# Fitting a minibinder to a Vibrio McjB domain

How do you cover a greasy patch that is bordered by charge? Hydrophobic side chains gain from being buried together, while charged ones pay for losing their water unless they find a partner. This site, on a Vibrio protein containing the C-terminal domain of microcin J25-processing protein McjB, presents both kinds: leucines, isoleucine and valines beside aspartates and glutamates.

Target: MNLEKSLKLINDSYSLKLELIKQVECKPLNSKVKNAAKLIKTPIGECYKNALSLAVLLDDSENCDIKVIVGVAEIIPGFVEGHGWIKLNNEHFDPTLELNGTTYSENTYYGVLKEFTVEEALEYASDNHNLPPYFPKALPDCMFTRPSYPSSISHHAFMNK

Starting binder, 63 residues in three helices: MNVERAVRRYEALLERNPKAADALQQLLDVFYESLPDIEPDESKSVIEQFRELLKAFKEILRQ

Predicted starting complex, target first:
Amino acid sequence: MNLEKSLKLINDSYSLKLELIKQVECKPLNSKVKNAAKLIKTPIGECYKNALSLAVLLDDSENCDIKVIVGVAEIIPGFVEGHGWIKLNNEHFDPTLELNGTTYSENTYYGVLKEFTVEEALEYASDNHNLPPYFPKALPDCMFTRPSYPSSISHHAFMNK
Amino acid sequence: MNVERAVRRYEALLERNPKAADALQQLLDVFYESLPDIEPDESKSVIEQFRELLKAFKEILRQ
Repeated sequence: MNLEKSLKLINDSYSLKLELIKQVECKPLNSKVKNAAKLIKTPIGECYKNALSLAVLLDDSENCDIKVIVGVAEIIPGFVEGHGWIKLNNEHFDPTLELNGTTYSENTYYGVLKEFTVEEALEYASDNHNLPPYFPKALPDCMFTRPSYPSSISHHAFMNK
Repeated sequence: MNVERAVRRYEALLERNPKAADALQQLLDVFYESLPDIEPDESKSVIEQFRELLKAFKEILRQ
């Protein structure tokens, strides 16, 4: 049940400062998030793009506190990977998994590394070849025990599994 | 839902970082795929197209 324990087993690949990771629980989609996610579709291989697209669609500055989340997820026990999802009004949601047939289990864990406002995520994309914020490139160096990964490295290969 | 407040923040973003237009265009492409009954209007700016698509989405989601 402890994401930190799973990360300790494989952290040679990530070099994360594990004490900085905030574990959260993603909730089942509410009707607002579900209806929006169905309109834009959220294919499994595009979690970071899905998070940004959905956050822009749900952005209502008056009654909506929406964030793009970049972090890690353990969906298959023992396998931790970079992942993107949303936080709406302090609740976390992962439409990419839920709308593609995956169910949460007692072994499903999420760890937040960075929250982006919609503007911050759009600025990141503007400065980074129109790519959404993604693990690990979008994270500040202070999240790691060693230098950031190059843009062409194993992170992209890992995210394509 | 007040689309105009979000759009004003995106306008301010474009003013300080004009390259954000390309990122917004990629989002427009996603949104147009989602609403095939709405045709892109190339005579409108990225922001004008964005405003109209967000209004269409918000209207659908209100129902």

All structures and binding effects here come from computer prediction, and none from a lab measurement. Each mutant is built on the best design so far and compared with it. Mutations are always in the binder.

## 1. Position 1

We change M to F at position 1, a loop residue grazing the target's D60. Would this hurt binding?

Result: No, likely no real effect. F1 rests against D60 and adds a backbone hydrogen bond, but contacts at a chain end may be too mobile to matter. M1 stays.

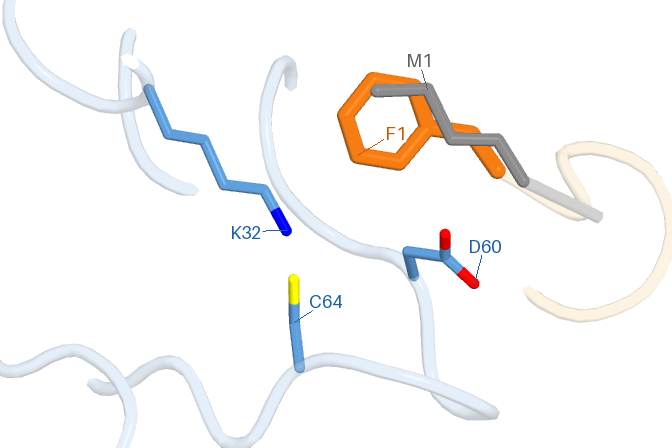
M to F at position 1 near target D60, with the old side chain gray, the new one orange and target residues blue. These views use one predicted model apiece and draw its polar contacts as dashes; a bond that most other predictions lack is treated as absent in the text.

## 2. Positions 13 and 34

This mutant combines L to G at position 13 with S to D at position 34. L13 lies against target L122 and E123, and S34 hydrogen-bonds to the target's L39 backbone. True or false: binding stays about equal?

Result: False; predicted binding is far worse, with no reliable placement on the target. Glycine removes packing and loosens helices, while aspartate brings charge to a greasy spot. Either could be responsible.

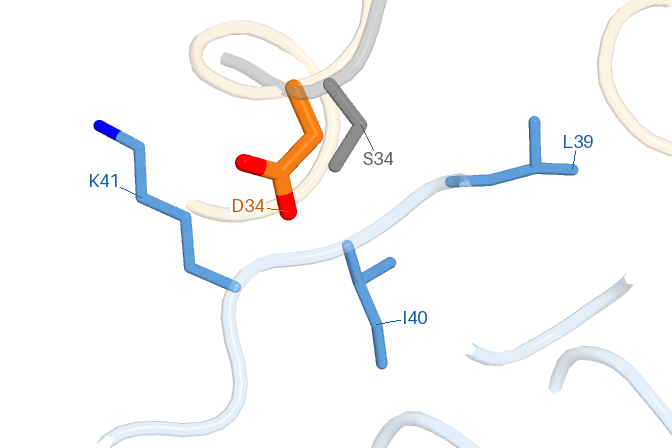
S to D at position 34, with target L39, I40 and K41.

## 3. Positions 19 and 22

Next come K to Q at position 19 and D to N at position 22. K19 forms a salt bridge with target D127, while D22 brushes target N130. What consequence does removing both charges have?

Result: Essentially none is predicted. Q19 loses the bridge and skims target S126, and N22 still brushes N130. The bridge may be worth little. Neither mutation is kept.

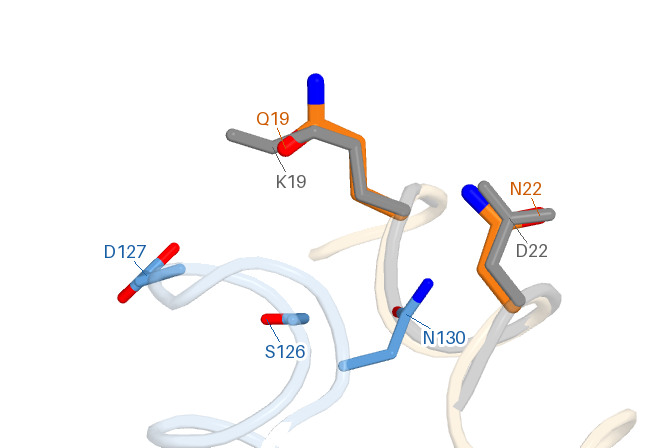
K to Q at position 19 and D to N at position 22, with target S126, D127 and N130.

## 4. Position 61

L61, late in helix 3, nestles against target N35, A36 and L39. Does L to P at position 61 make a better binder?

Result: No, a far worse one by prediction, with no trustworthy bound arrangement. Proline lacks leucine's reach and cannot donate a helical hydrogen bond, so packing and helix probably both suffer.

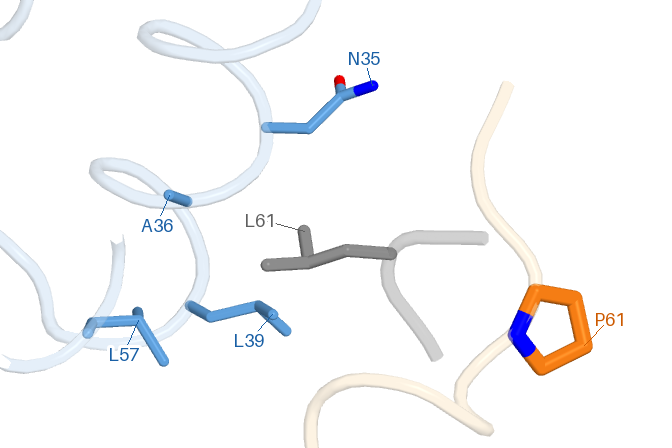
L to P at position 61, overlaid on the earlier design's pose, with target N35, A36, L39 and L57.

## 5. Position 19

Now we try K to H at position 19, the partner of target D127. Does this affect binding?

Result: It doesn't appear to in the model. H19 only grazes target S126 and N130. As with glutamine, the salt bridge seems dispensable, perhaps because water competes for it. K19 stays.

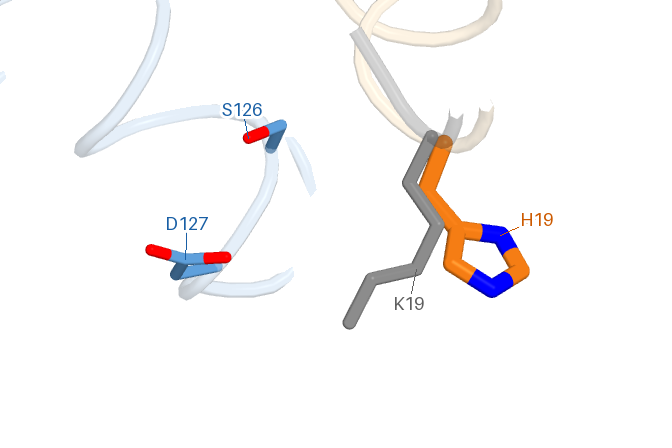
K to H at position 19, with target S126 and D127.

## 6. Position 16

In helix 1, R16 forms a salt bridge with target E123. Would R to H at position 16 hurt binding?

Result: Yes, it's predicted to hurt. H16 makes no lasting contact, and binder F57 loses touch with target I40. Shorter and mostly neutral, histidine probably cannot replace arginine opposite this glutamate.

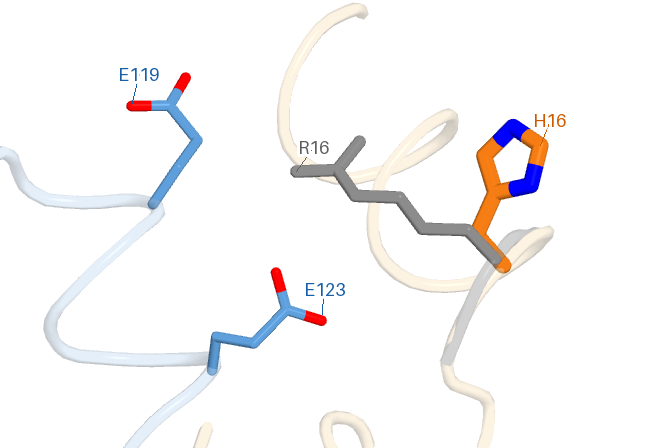
R to H at position 16, with target E119 and E123.

## 7. Position 34

S to M at position 34 replaces the helix 2 serine that bonds to the target's L39 backbone. True or false: the two designs bind about equally?

Result: False; the mutant is predicted to bind worse. M34 reaches target I40, but binder F31 and F57 both lose that residue, and binder R5 loses its salt bridge to target E62. The longer side chain may crowd out its neighbors.

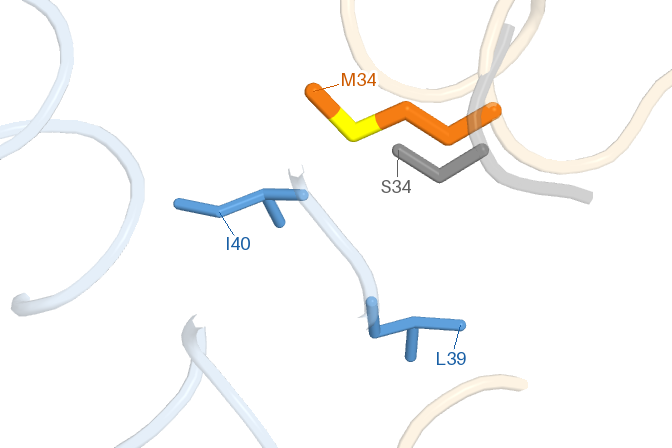
S to M at position 34, with target L39 and I40.

## 8. Position 58

K58, in helix 3, only skims target L57 and D59. What does K to R at position 58 do to binding?

Result: Predicted binding becomes stronger, and we carry R58 forward. It hydrogen-bonds to the backbone of target L57 and D59 and leans on target S61. Arginine's broad tip can bond in several directions, which likely suits these backbone oxygens. Binder R9 also gains a salt bridge to target D60, while R5 leaves target E62.

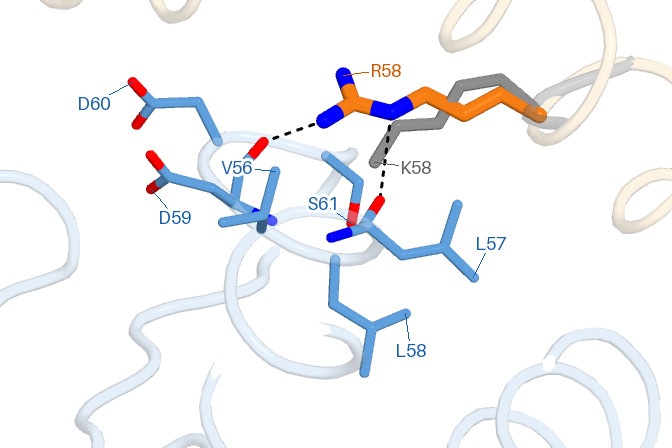
K to R at position 58, with target V56 through S61.

## 9. Positions 20 and 24

Here helix 2 receives A to R at position 20 and L to W at position 24. A20 grazes target S126, and L24 sits against target L122. Is this a better binder?

Result: No, it is predicted to be far worse. The new residues pack against those same partners, but binder R9 and R16 lose their salt bridges to target D60 and E123. Added bulk from either mutation may displace helix 1.

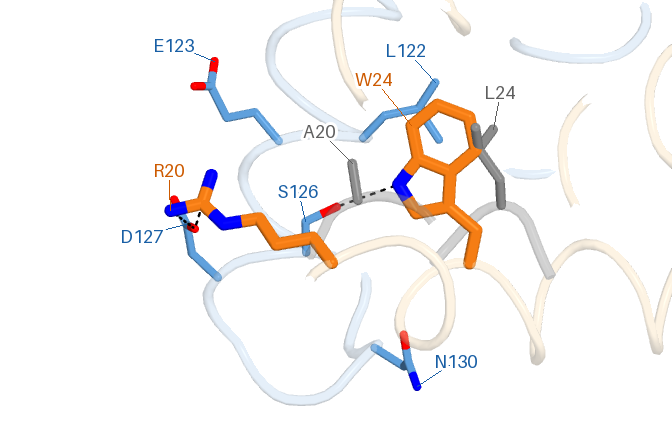
A to R at position 20 and L to W at position 24, with target L122, S126 and nearby residues.

## 10. Position 58

R to V at position 58 replaces the arginine bonded to the backbone of target L57 and D59. Does this affect binding?

Result: It seems to: modelled binding weakens. V58 has no stable contact, and binder F31 and F50 lose target L57 and V56, respectively. Valine lacks the reach and hydrogen-bond donors this spot appears to reward.

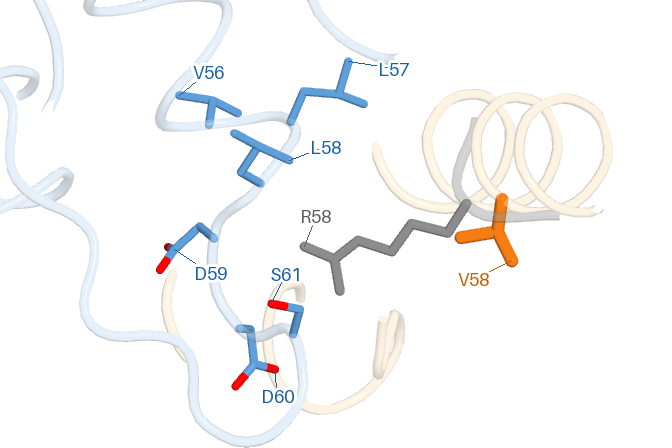
R to V at position 58, with target V56 through S61.

## 11. Positions 57 and 58

We pair F to Q at position 57 with R to K at position 58. F57 covers target L39, I40 and L57, while R58 bonds to the target's backbone. Would the pair hurt?

Result: Yes, it's predicted to. Q57 keeps both leucines but loses I40, and K58 finds no steady partner. Lysine has already fared worse than arginine here, so any extra cost from the polar glutamine is uncertain.

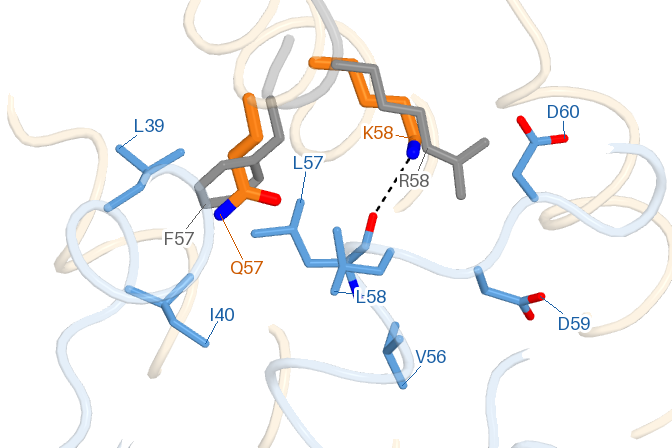
F to Q at position 57 and R to K at position 58, with target L39, I40 and V56 through D60.

## 12. Positions 9 and 26

This mutant has R to K at position 9 and Q to T at position 26. R9 forms salt bridges with target D59, D60 and E119, and Q26 rests on target N130. True or false: binding is about equal?

Result: True, as predicted by the model. K9 still pairs with D59 and E119, while T26 hardly reaches N130. Keeping the positive charge may be enough at position 9. Neither mutation is adopted.

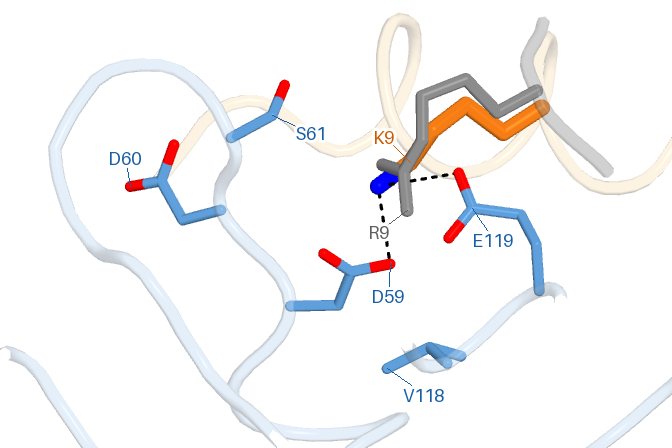
R to K at position 9, with target D59, D60 and E119.

## 13. Positions 5 and 57

Next are R to Y at position 5 and F to R at position 57. R5 now pairs with target D60, and F57 lies on target L39, I40 and L57. What happens to binding?

Result: Predicted binding becomes far weaker, and no convincing complex emerges. Burying arginine among hydrophobic residues is a plausible cause, though removing R5's charge could contribute.

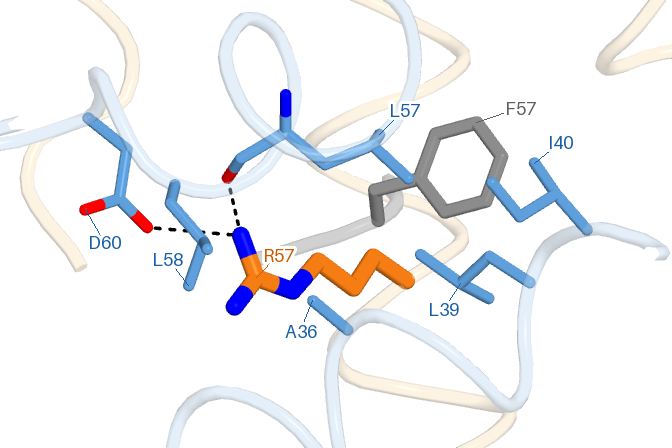
F to R at position 57, with target L39, I40 and L57.

## 14. Position 60

Binder I60, in helix 3, touches target L39. Does I to M at position 60 make a better binder?

Result: No, a worse one by prediction. M60 still touches L39, and binder F31 gains target S53, so the contacts don't explain the decline.

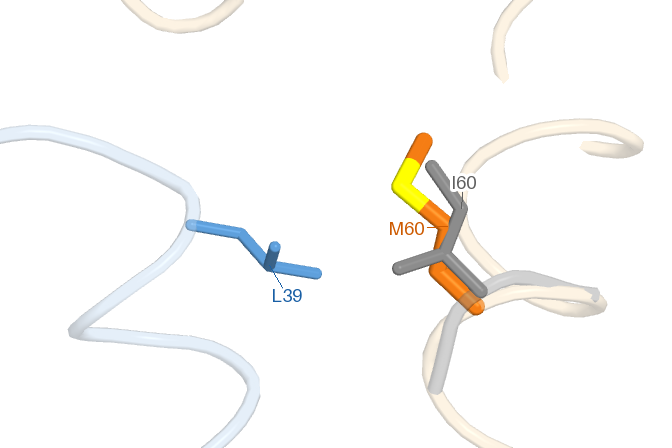
I to M at position 60, with target L39.

## 15. Positions 23 and 34

We combine A to V at position 23 with S to A at position 34. A23 makes a backbone hydrogen bond to target N130, and S34 bonds to the target's L39 backbone. Does the pair affect binding?

Result: It seems to: predicted binding improves, and both mutations are kept. V23 settles against target A125, S126 and N130, and A34 meets target I40. Compact nonpolar groups may add packing without the crowding suspected for M34, though we cannot divide the credit.

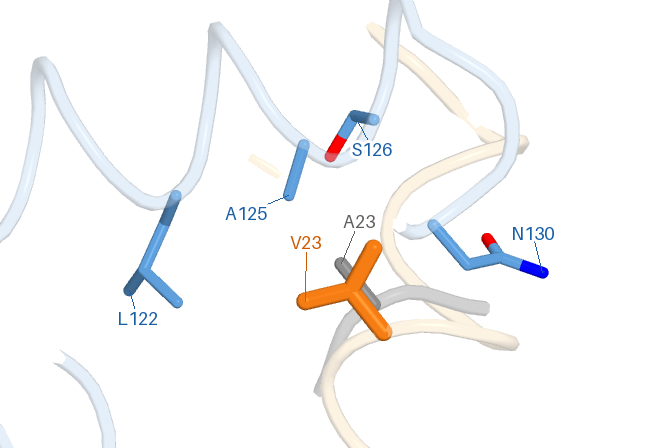
A to V at position 23, with target L122, A125, S126 and N130.

## 16. Positions 23 and 30

Now come V to K at position 23 and V to I at position 30. V23 contacts target A125, S126 and N130, while V30 skims target I40, K49 and S53. Would these hurt?

Result: Yes, they're predicted to. K23 loses S126 but hydrogen-bonds to N130's backbone, and I30 packs against K49. Partly burying lysine's charge may be costly, but neither mutation is tested alone.

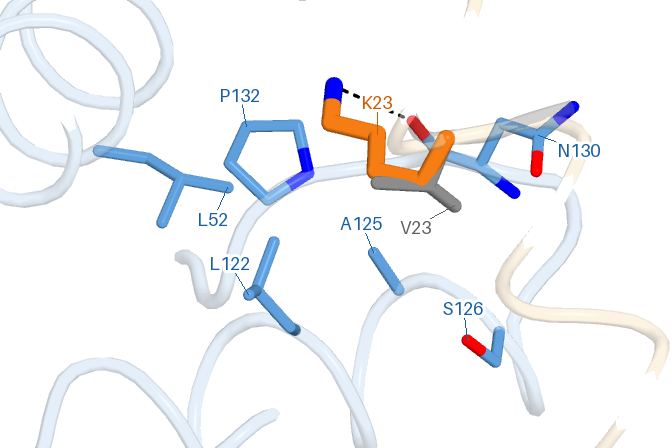
V to K at position 23, with target A125, S126, N130 and their neighbors.

## 17. Positions 50 and 54

Helix 3 receives F to K at position 50 and L to H at position 54. F50 lies on target V56, and L54 on target L57. True or false: binding stays about equal?

Result: False; predicted binding is far worse, with no dependable docked structure. Together, these polar replacements probably spoil the hydrophobic face and perhaps the binder's own core.

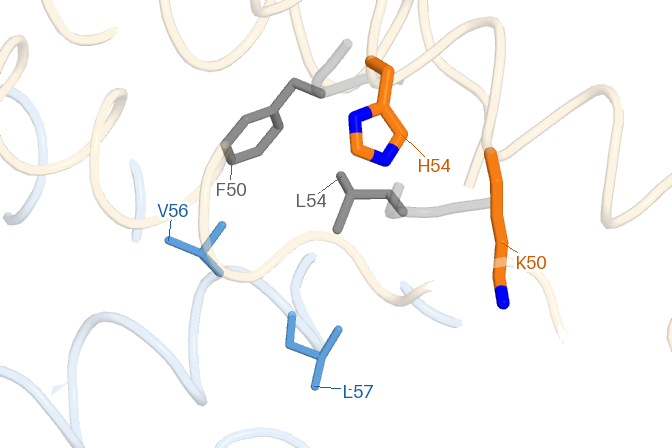
F to K at position 50 and L to H at position 54, overlaid on the earlier design's pose, with target V56 and L57.

## 18. Position 57

Binder F57 spans target L39, I40 and L57. What consequence does F to L at position 57 have?

Result: Predicted binding becomes stronger, and we keep the leucine. It gives up I40, but binder A34 gains target L39, and binder R58 adds packing on target L57 and a hydrogen bond to the target's V56 backbone. A smaller, still hydrophobic residue may let its neighbors settle closer.

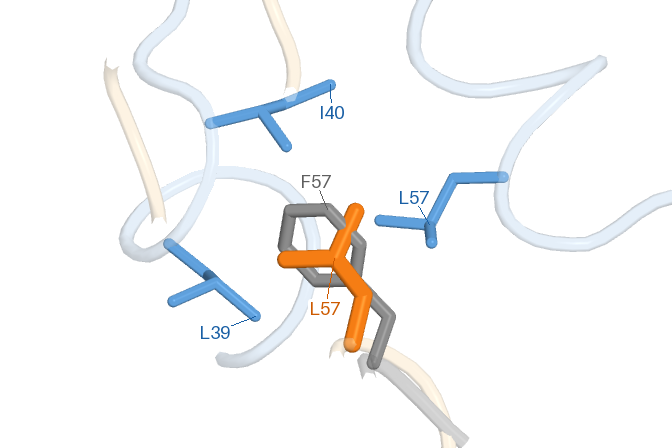
F to L at position 57, with target L39, I40 and L57.

## What this target wants

The best design overall carries V23, A34, L57 and R58. It has a confidently modelled interface and is predicted to bind far better than the starting binder.

Final binder: MNVERAVRRYEALLERNPKAADVLQQLLDVFYEALPDIEPDESKSVIEQFRELLKALREILRQ

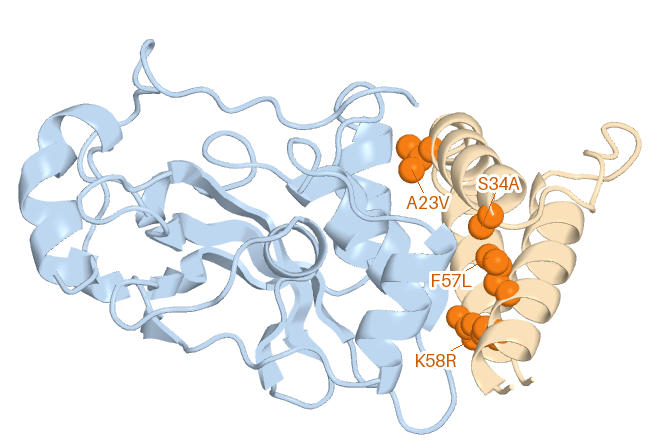
The final complex, with the target pale blue, the binder pale orange and side chains changed from the start as orange spheres.

The predictions favor a well-fitted hydrophobic face over target L39, I40, V56 and L57, supplied by binder F31, F50, L54, L57, I60 and L61. Leucine outdoes phenylalanine at position 57, and isoleucine outdoes methionine at 60. Binder Y10 and L13 cover target L122, and compact V23 and A34 are favored as a pair.

Around that face, the predictions favor arginine at binder position 58 for the target's backbone, and at 16 for target E123. Lysine appears acceptable at position 9, and position 19 tolerates losing its charge.

They argue against proline at 61, methionine at 34 and, on the evidence of paired mutations, extra bulk at 20 and 24 or polar and charged residues on the hydrophobic face.